Side-chain changes in a minibinder for a TetR family regulator

The target was a TetR family regulatory protein from Streptosporangiales.

Target sequence: MVVVAKSRYPSVWAREAAERAAEERRAAEPPSSPTRAQIVRAAVEILDAEGLDALSMRRLGAKLGMGATSLYWYVANKTELLDLAIDEIYREVEVPEEGHWQLAASVFAYSMRQTLLRHPWAARLIGTRANIGPNSMAVAEKCLALFQNAGFHGVEADHAVTTLMAYVLGITTTETAWRETVAAAKMSVEEWLAQHKPAIEYAVRDLPRLRSLMKEVQGDVDPREAQAVRFDFGLKAMLDGLAARLPAS

Starting minibinder: MSVEEKYIKILARAVLASRDFYGYDPDDEEVKELDRKILKGILTRLMKYVGYTDEEIAEAIEEAEEELEQ

The predicted pose of the binder on its target:
Amino acid sequence: MVVVAKSRYPSVWAREAAERAAEERRAAEPPSSPTRAQIVRAAVEILDAEGLDALSMRRLGAKLGMGATSLYWYVANKTELLDLAIDEIYREVEVPEEGHWQLAASVFAYSMRQTLLRHPWAARLIGTRANIGPNSMAVAEKCLALFQNAGFHGVEADHAVTTLMAYVLGITTTETAWRETVAAAKMSVEEWLAQHKPAIEYAVRDLPRLRSLMKEVQGDVDPREAQAVRFDFGLKAMLDGLAARLPAS
Amino acid sequence: MSVEEKYIKILARAVLASRDFYGYDPDDEEVKELDRKILKGILTRLMKYVGYTDEEIAEAIEEAEEELEQ
């Protein structure tokens, strides 16, 4: 219990809530934390450039010119650092507040996908964490407003937000995991597909539905374009399903 | 800025983020054509979905192509 950063089992968010409550009682101007903001931004830079496995307290300290011990005064461990880094990228997410709700929801979904493609390390991590930091909660608030304005009430607005987010995370996580697999093999996507084509063709030789599908997708369709079409297809199907729950006006 | 102008900018950034994620060369003319094709496809589908006219969609596509050519 000697170190201030000794972790209670609650998240960094619970610890910060307790600190905020204590500060409010004392009415003191909160101390500046530009150093923690700098630490978080540097962590995002490492994650973007080098991936999740490259992030360590030592690597971060080297980037910032700080000893690892000094970093522990601001962030107790890598888990807290990742929670802060994830919340930082939520600043990039745009939630439209005007126009047709299905268009606004679609544009949000594309903005969220954009953010995950810019920070591919985040997609799997978001799906396994509480995501209750201030930026993620601001996005959730705007998404609730979007569905409430569409006519969803009470917990159904939350279900709609959850459904949309689960879709975006699930489909984008698959896309980013695929790219990581190809990158680990140290080849381009085109090289990987060419190398694996004979094995894939053999695997589906007696699977008529998969073989027929492969012929349809082996045309001149670019993988980037194919992923955009796939994303849009599921998005529309889901929003149609949500719209069907609203009364006709 | 109109609602459609805001949406076009967001969607254009999403297309460019996908380009960068896949490592495509932003200066390659075939890549630029692909960017336009993908953005046009997205706009057409979304605007039809919510009831925009063909003429409104055509205008949005022209604006989107200008946005990408900056």

The structures and binding effects described here were computed, not measured, and are at best plausible estimates.

Trial 1 applied A17->P + I38->V + Y49->V to the starting design, and predicted affinity was much lower. On the binder's second helix, Y49 had rested against the target's Q102, K236 and L239 and hydrogen-bonded to D240, whereas valine scarcely reached this site. V38 lost the target's R224, and proline probably strained the first helix, so any of the three could have contributed.

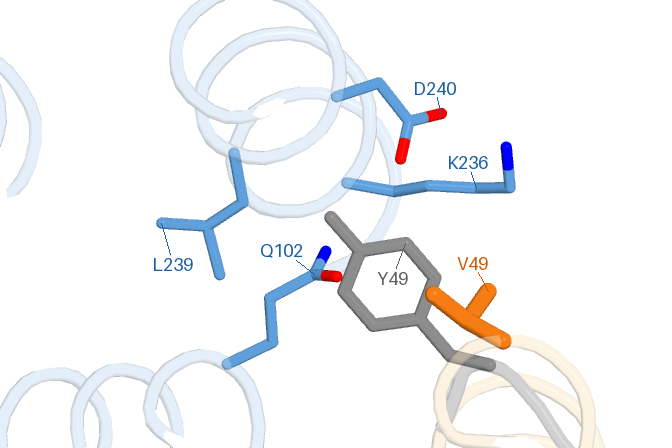
Y49->V beside the target's Q102, K236, L239 and D240, with the old side chain gray, the new one orange and target residues blue. Here and below, any dashes link polar atoms that lie close in one sampled model; the description keeps to bonds found in a majority of the models.

Trial 2, I10->M + I38->V, came out far behind the start in the prediction. Methionine on the first helix kept the target's E94 and V107 but lost S111, and V38 again touched E225 without R224. Both swaps preserved hydrophobic character, which suggests that shape and reach mattered too.

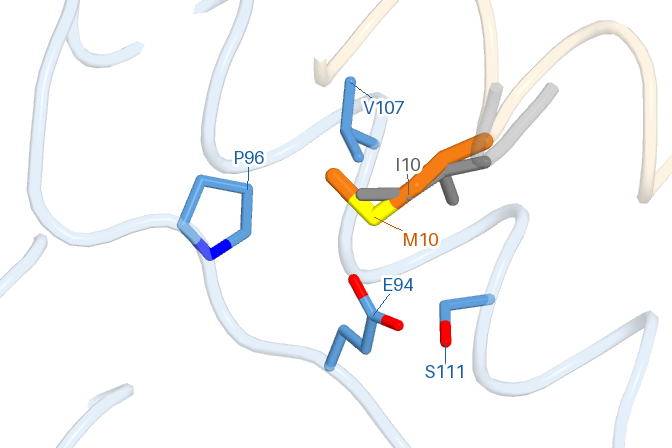
I10->M with the target's E94, P96, V107 and S111.

In trial 3, L34->F + K37->F was predicted to be tolerated, leaving the start as the running best. The two rings on the second helix lay against the target's D222 and E225, as the old side chains had. The salt bridge from the binder's K37 to E225 disappeared at no evident net cost.

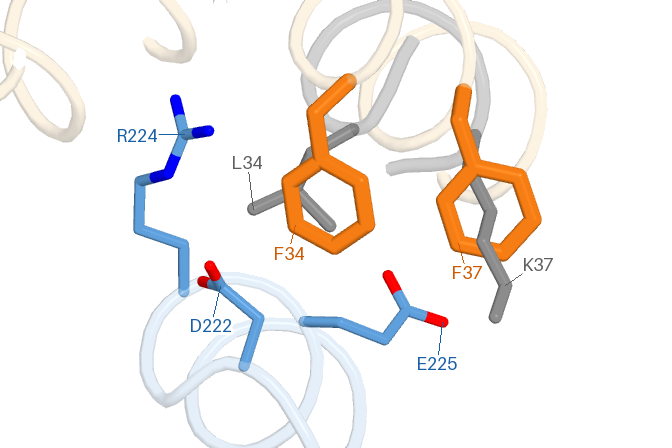
L34->F + K37->F near the target's D222, R224 and E225.

With A14->H + R45->K in trial 4, the modelled interaction got weaker. Histidine gained a hydrogen bond to the target's E94, but the backbone bond that A14 had made to Q114 was gone. Lysine kept the positive charge of R45 without its salt bridge to the target's D232, perhaps because it is shorter and offers fewer hydrogen-bond donors.

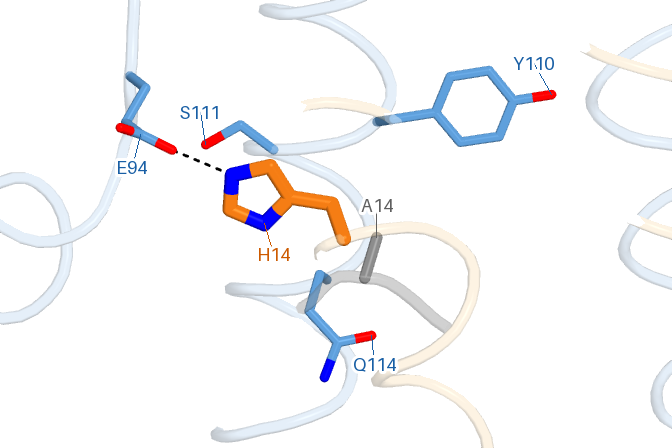
A14->H among the target's E94, Y110, S111 and Q114.

Trial 5, Y22->E + R45->I + Y49->A, was predicted to be very damaging. The variant could not be placed reliably on the target, so its contacts were unknown. The original side chains had bonded to the target's E175, D232 and D240, respectively, and removing all three probably left too little to anchor the binder.

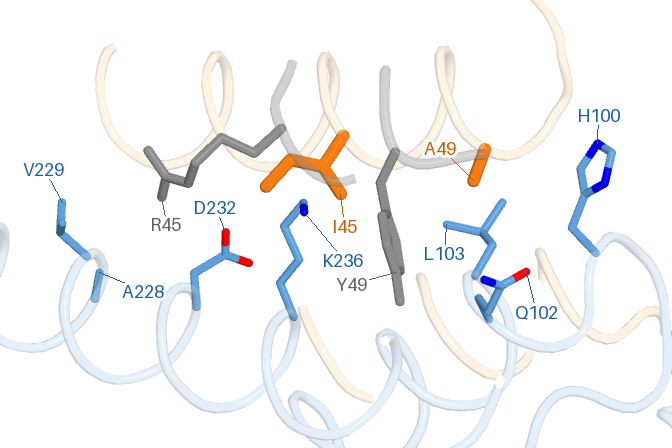
Y49->A + R45->I laid onto the earlier design's pose, near the target's Q102, L103, D232 and K236.

Trial 6 introduced V31->Y + K37->I, and predicted affinity was essentially unchanged. Valine had only grazed the target's R224, and tyrosine found no lasting partner. Isoleucine gave up the salt bridge to the target's E225, a second sign that this bond was dispensable. The start remained the running best.

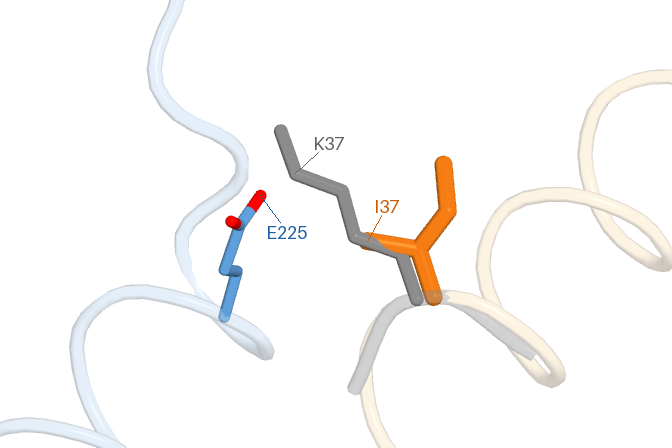
K37->I opposite the target's E225.

The pair D35->T + I42->T, in trial 7, came out behind in the prediction. Threonine at 35 replaced a salt bridge to the target's R224 with a neutral hydrogen bond. Threonine at 42 still met the target's Y110, but offered its ring less nonpolar surface. Either change could explain the decline.

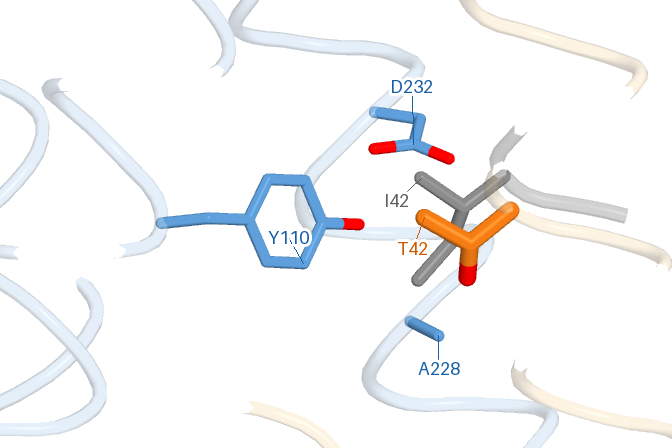
I42->T with the target's Y110, A228 and D232.

Trial 8 combined A14->Y + Y24->F + V50->D, which was predicted to be harmful. Y14 reached the target's R113 but, like histidine, lacked the backbone bond to Q114. In the binder's loop, F24 had no hydroxyl to bond to the target's D222. D50 gained a bond to the backbone of the target's L103, though putting a charge against that leucine may have been costly.

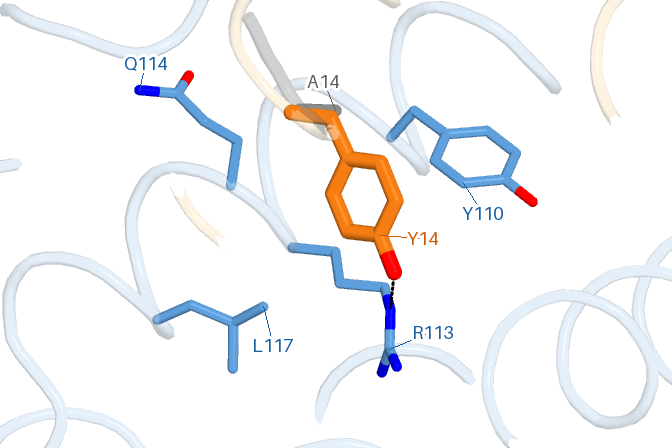
A14->Y alongside the target's Y110, R113, Q114 and L117.

In trial 9, R13->K + S18->A came out ahead in the prediction and became the running best, carrying both swaps forward. Lysine preserved the salt bridge to the target's E94. Serine had only skirted the target's R113, L117 and R224, whereas alanine settled against R224, although the binder's Y24 lost its own contact there. Alanine's preference for helices may have helped, but neither swap was tested alone.

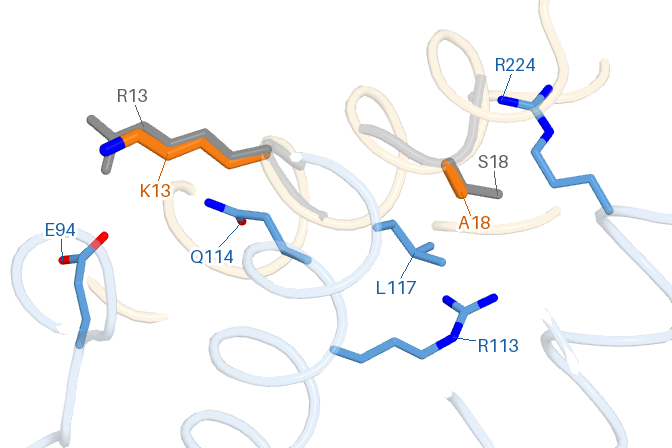
S18->A + R13->K with the target's E94, R113, L117 and R224.

Trial 10 made K13->R + R45->F + V50->D in this new design, and the modelled interaction got much weaker. The restored arginine still paired with the target's E94. Phenylalanine retained contact with the target's K236 but could not form the salt bridge to D232, and aspartate again sat against H100 and L103. The lost charge pair and the poorly accommodated acid were the likelier causes.

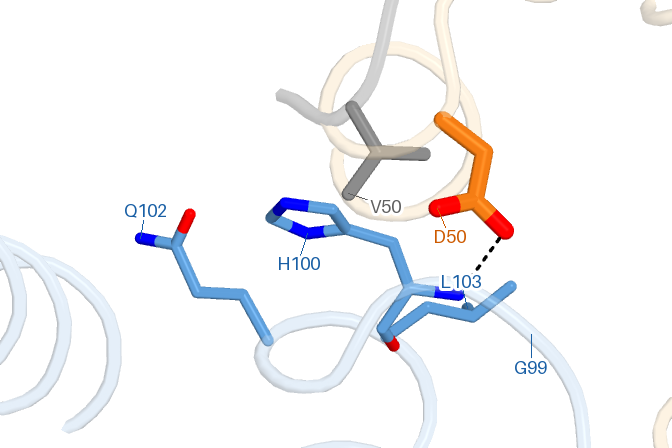
V50->D next to the target's G99, H100, Q102 and L103.

Predicted affinity for D35->A + Y49->F, in trial 11, was far lower than for the running best. Alanine abandoned the salt bridge to the target's R224, and the binder's V15 also lost its backbone bond to that arginine. Phenylalanine, lacking the hydroxyl, lost the bonds to the target's D240 and touched only Q102. A ring alone seemed insufficient to hold this site.

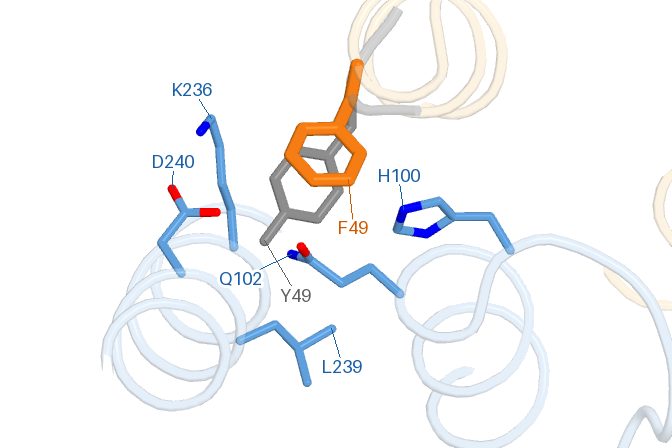
Y49->F facing the target's Q102, K236, L239 and D240.

Trial 12, F21->Y + E33->K + Y49->W, was predicted to be advantageous, and all three swaps entered the running best. On the first helix, Y21 kept the phenylalanine's contacts with the target's L117, P120, T176 and R179 and added a hydrogen bond to the T176 backbone. Tryptophan, which has a donor in its ring, covered the same target residues as Y49 and retained a bond to D240. Position 33 had no stable contact before or after. The individual contributions could not be separated.

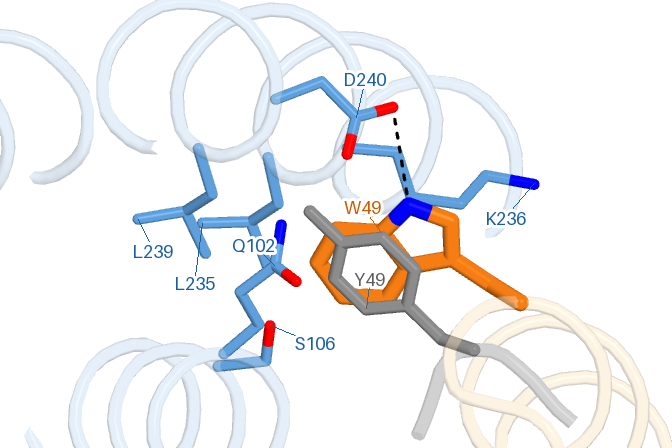
Y49->W amid the target's Q102, K236, L239 and D240.

Against this design, Y24->D + D35->N + L46->M in trial 13 came out behind in the prediction. D24 formed a salt bridge to the target's R224 but sat close to the like-charged D222, formerly the tyrosine's bonding partner. N35 reduced the existing salt bridge with R224 to a hydrogen bond. Methionine kept the target's L103 but exchanged D232 and K236 for S106. The new charge pair apparently did not offset these changes.

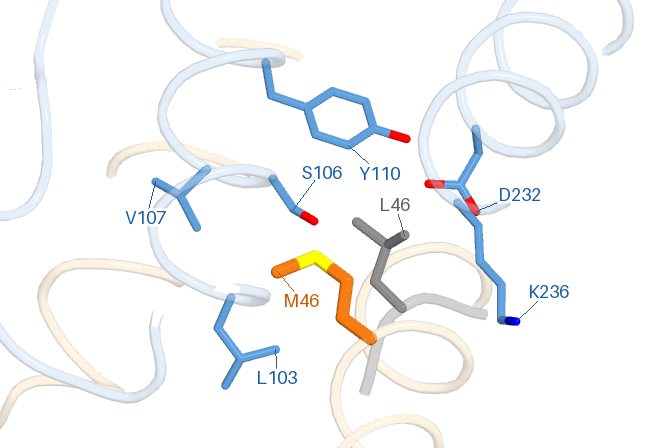
L46->M with the target's L103, S106, D232 and K236.

Trial 14 tested V15->L + A17->Q, and the modelled interaction became far weaker. Leucine lost the backbone bond to the target's R224, while glutamine touched the same Q114 and R118 as alanine had. The binder's A14 and Y21 also lost their bonds to the target's Q114 and T176, suggesting that the added bulk unsettled the first helix.

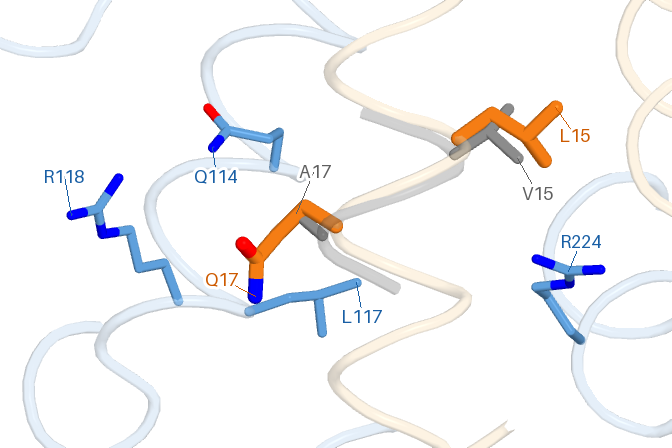
A17->Q + V15->L near the target's Q114, L117, R118 and R224.

The swaps R19->H + Y24->W, in trial 15, were predicted to be very harmful. Histidine did not maintain the arginine's contact with the target's R224. Tryptophan touched R224 but, like the earlier replacements for Y24, made no bond to D222. The binder's V15 and Y22 also let go of R224, so the disturbance seemed to spread around that residue.

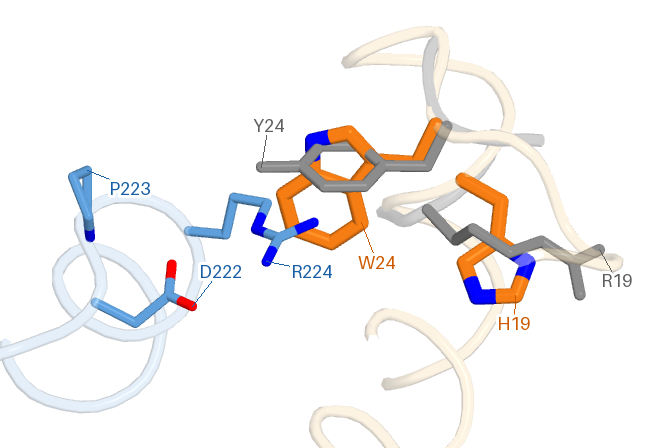
Y24->W + R19->H around the target's D222, P223 and R224.

Trial 16, I10->K + L46->F, gave a much lower predicted affinity. Lysine added a salt bridge to the target's E94 but lost S111, as methionine had, and brought a charge near V107. Phenylalanine left the target's L103, D232 and K236 for S106 and L235. The original branched side chains probably fitted these surfaces better.

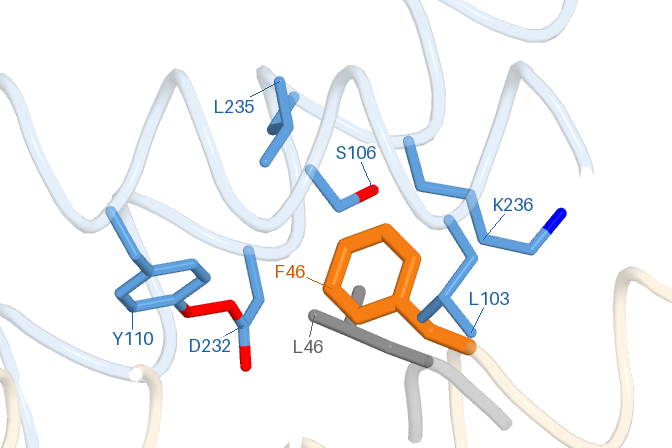
L46->F among the target's L103, S106, D232, L235 and K236.

In trial 17, Y7->A + A18->L + I42->V came out well behind in the prediction. Y7 had lain across the target's P96, L103, A104 and V107 and bonded to the E98 backbone, and alanine kept almost none of this. L18 gained contact with the target's L117 and R224, but V42 lost A228 and the binder's K13 parted from E94. Removing the tyrosine was plausibly the main cost.

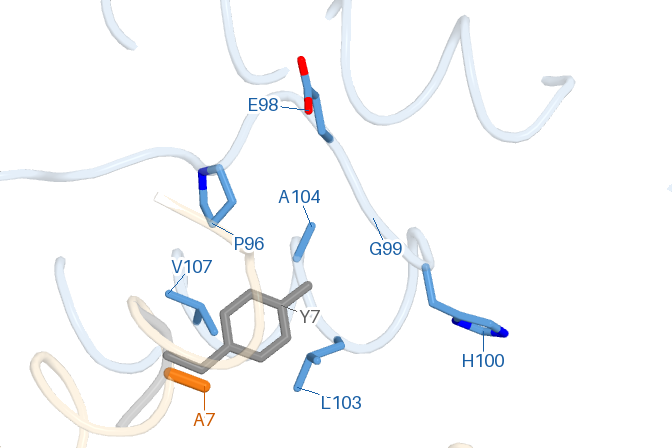
Y7->A with the target's P96, E98, L103, A104 and V107.

Trial 18 paired V3->E + A18->G and was predicted to be highly damaging. Glutamate placed a negative charge beside the target's E98, where valine had made an uncharged contact. Glycine, like alanine, hardly touched the target, but may have loosened the first helix. Consistent with a shift, the binder's Y21 lost its bond to the target's T176.

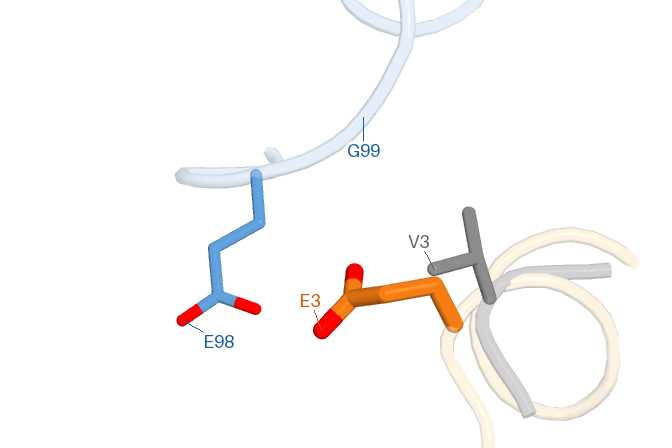
V3->E beside the target's E98 and G99.

The overall best was the design from trial 12, which carried R13->K + S18->A + F21->Y + E33->K + Y49->W. It came out far ahead of the start in the prediction, with a confidently modelled interface.

Final minibinder: MSVEEKYIKILAKAVLAARDYYGYDPDDEEVKKLDRKILKGILTRLMKWVGYTDEEIAEAIEEAEEELEQ

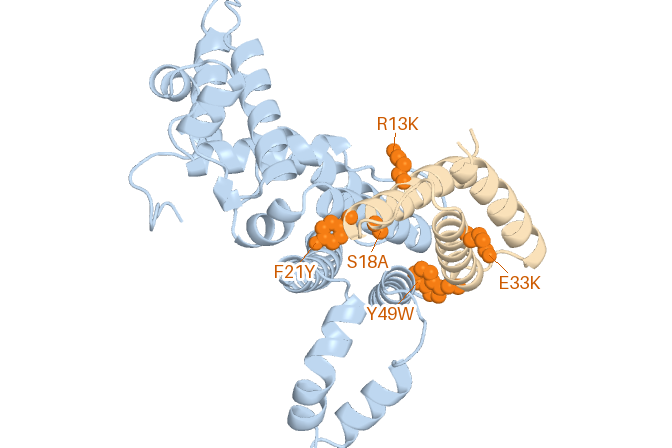
The final complex, with the target pale blue, the binder pale orange and side chains that differ from the start as orange spheres.

Although every trial combined swaps, leaving single positions uncertain, the predictions favored a consistent pattern. Aromatic side chains able to donate hydrogen bonds carried much of the interface: the binder's Y7 by the target's E98 and L103, Y21 by T176, Y22 by E175, Y24 by D222 and W49 by D240. The preferred charge pairs joined the binder's K13, D35 and R45 to the target's E94, R224 and D232. Branched hydrophobic residues suited binder positions 3, 10, 15, 38, 42, 46 and 50, and alanine suited 14, 17 and 18, while 31, 34 and 37 accepted substitution.

The predictions argued against shrinking the aromatic anchors or removing their donors, crowding the first helix, and putting proline or glycine within it. They also disfavored acids beside the target's E98, D222 or L103, and changes that stripped contacts from the target's R224.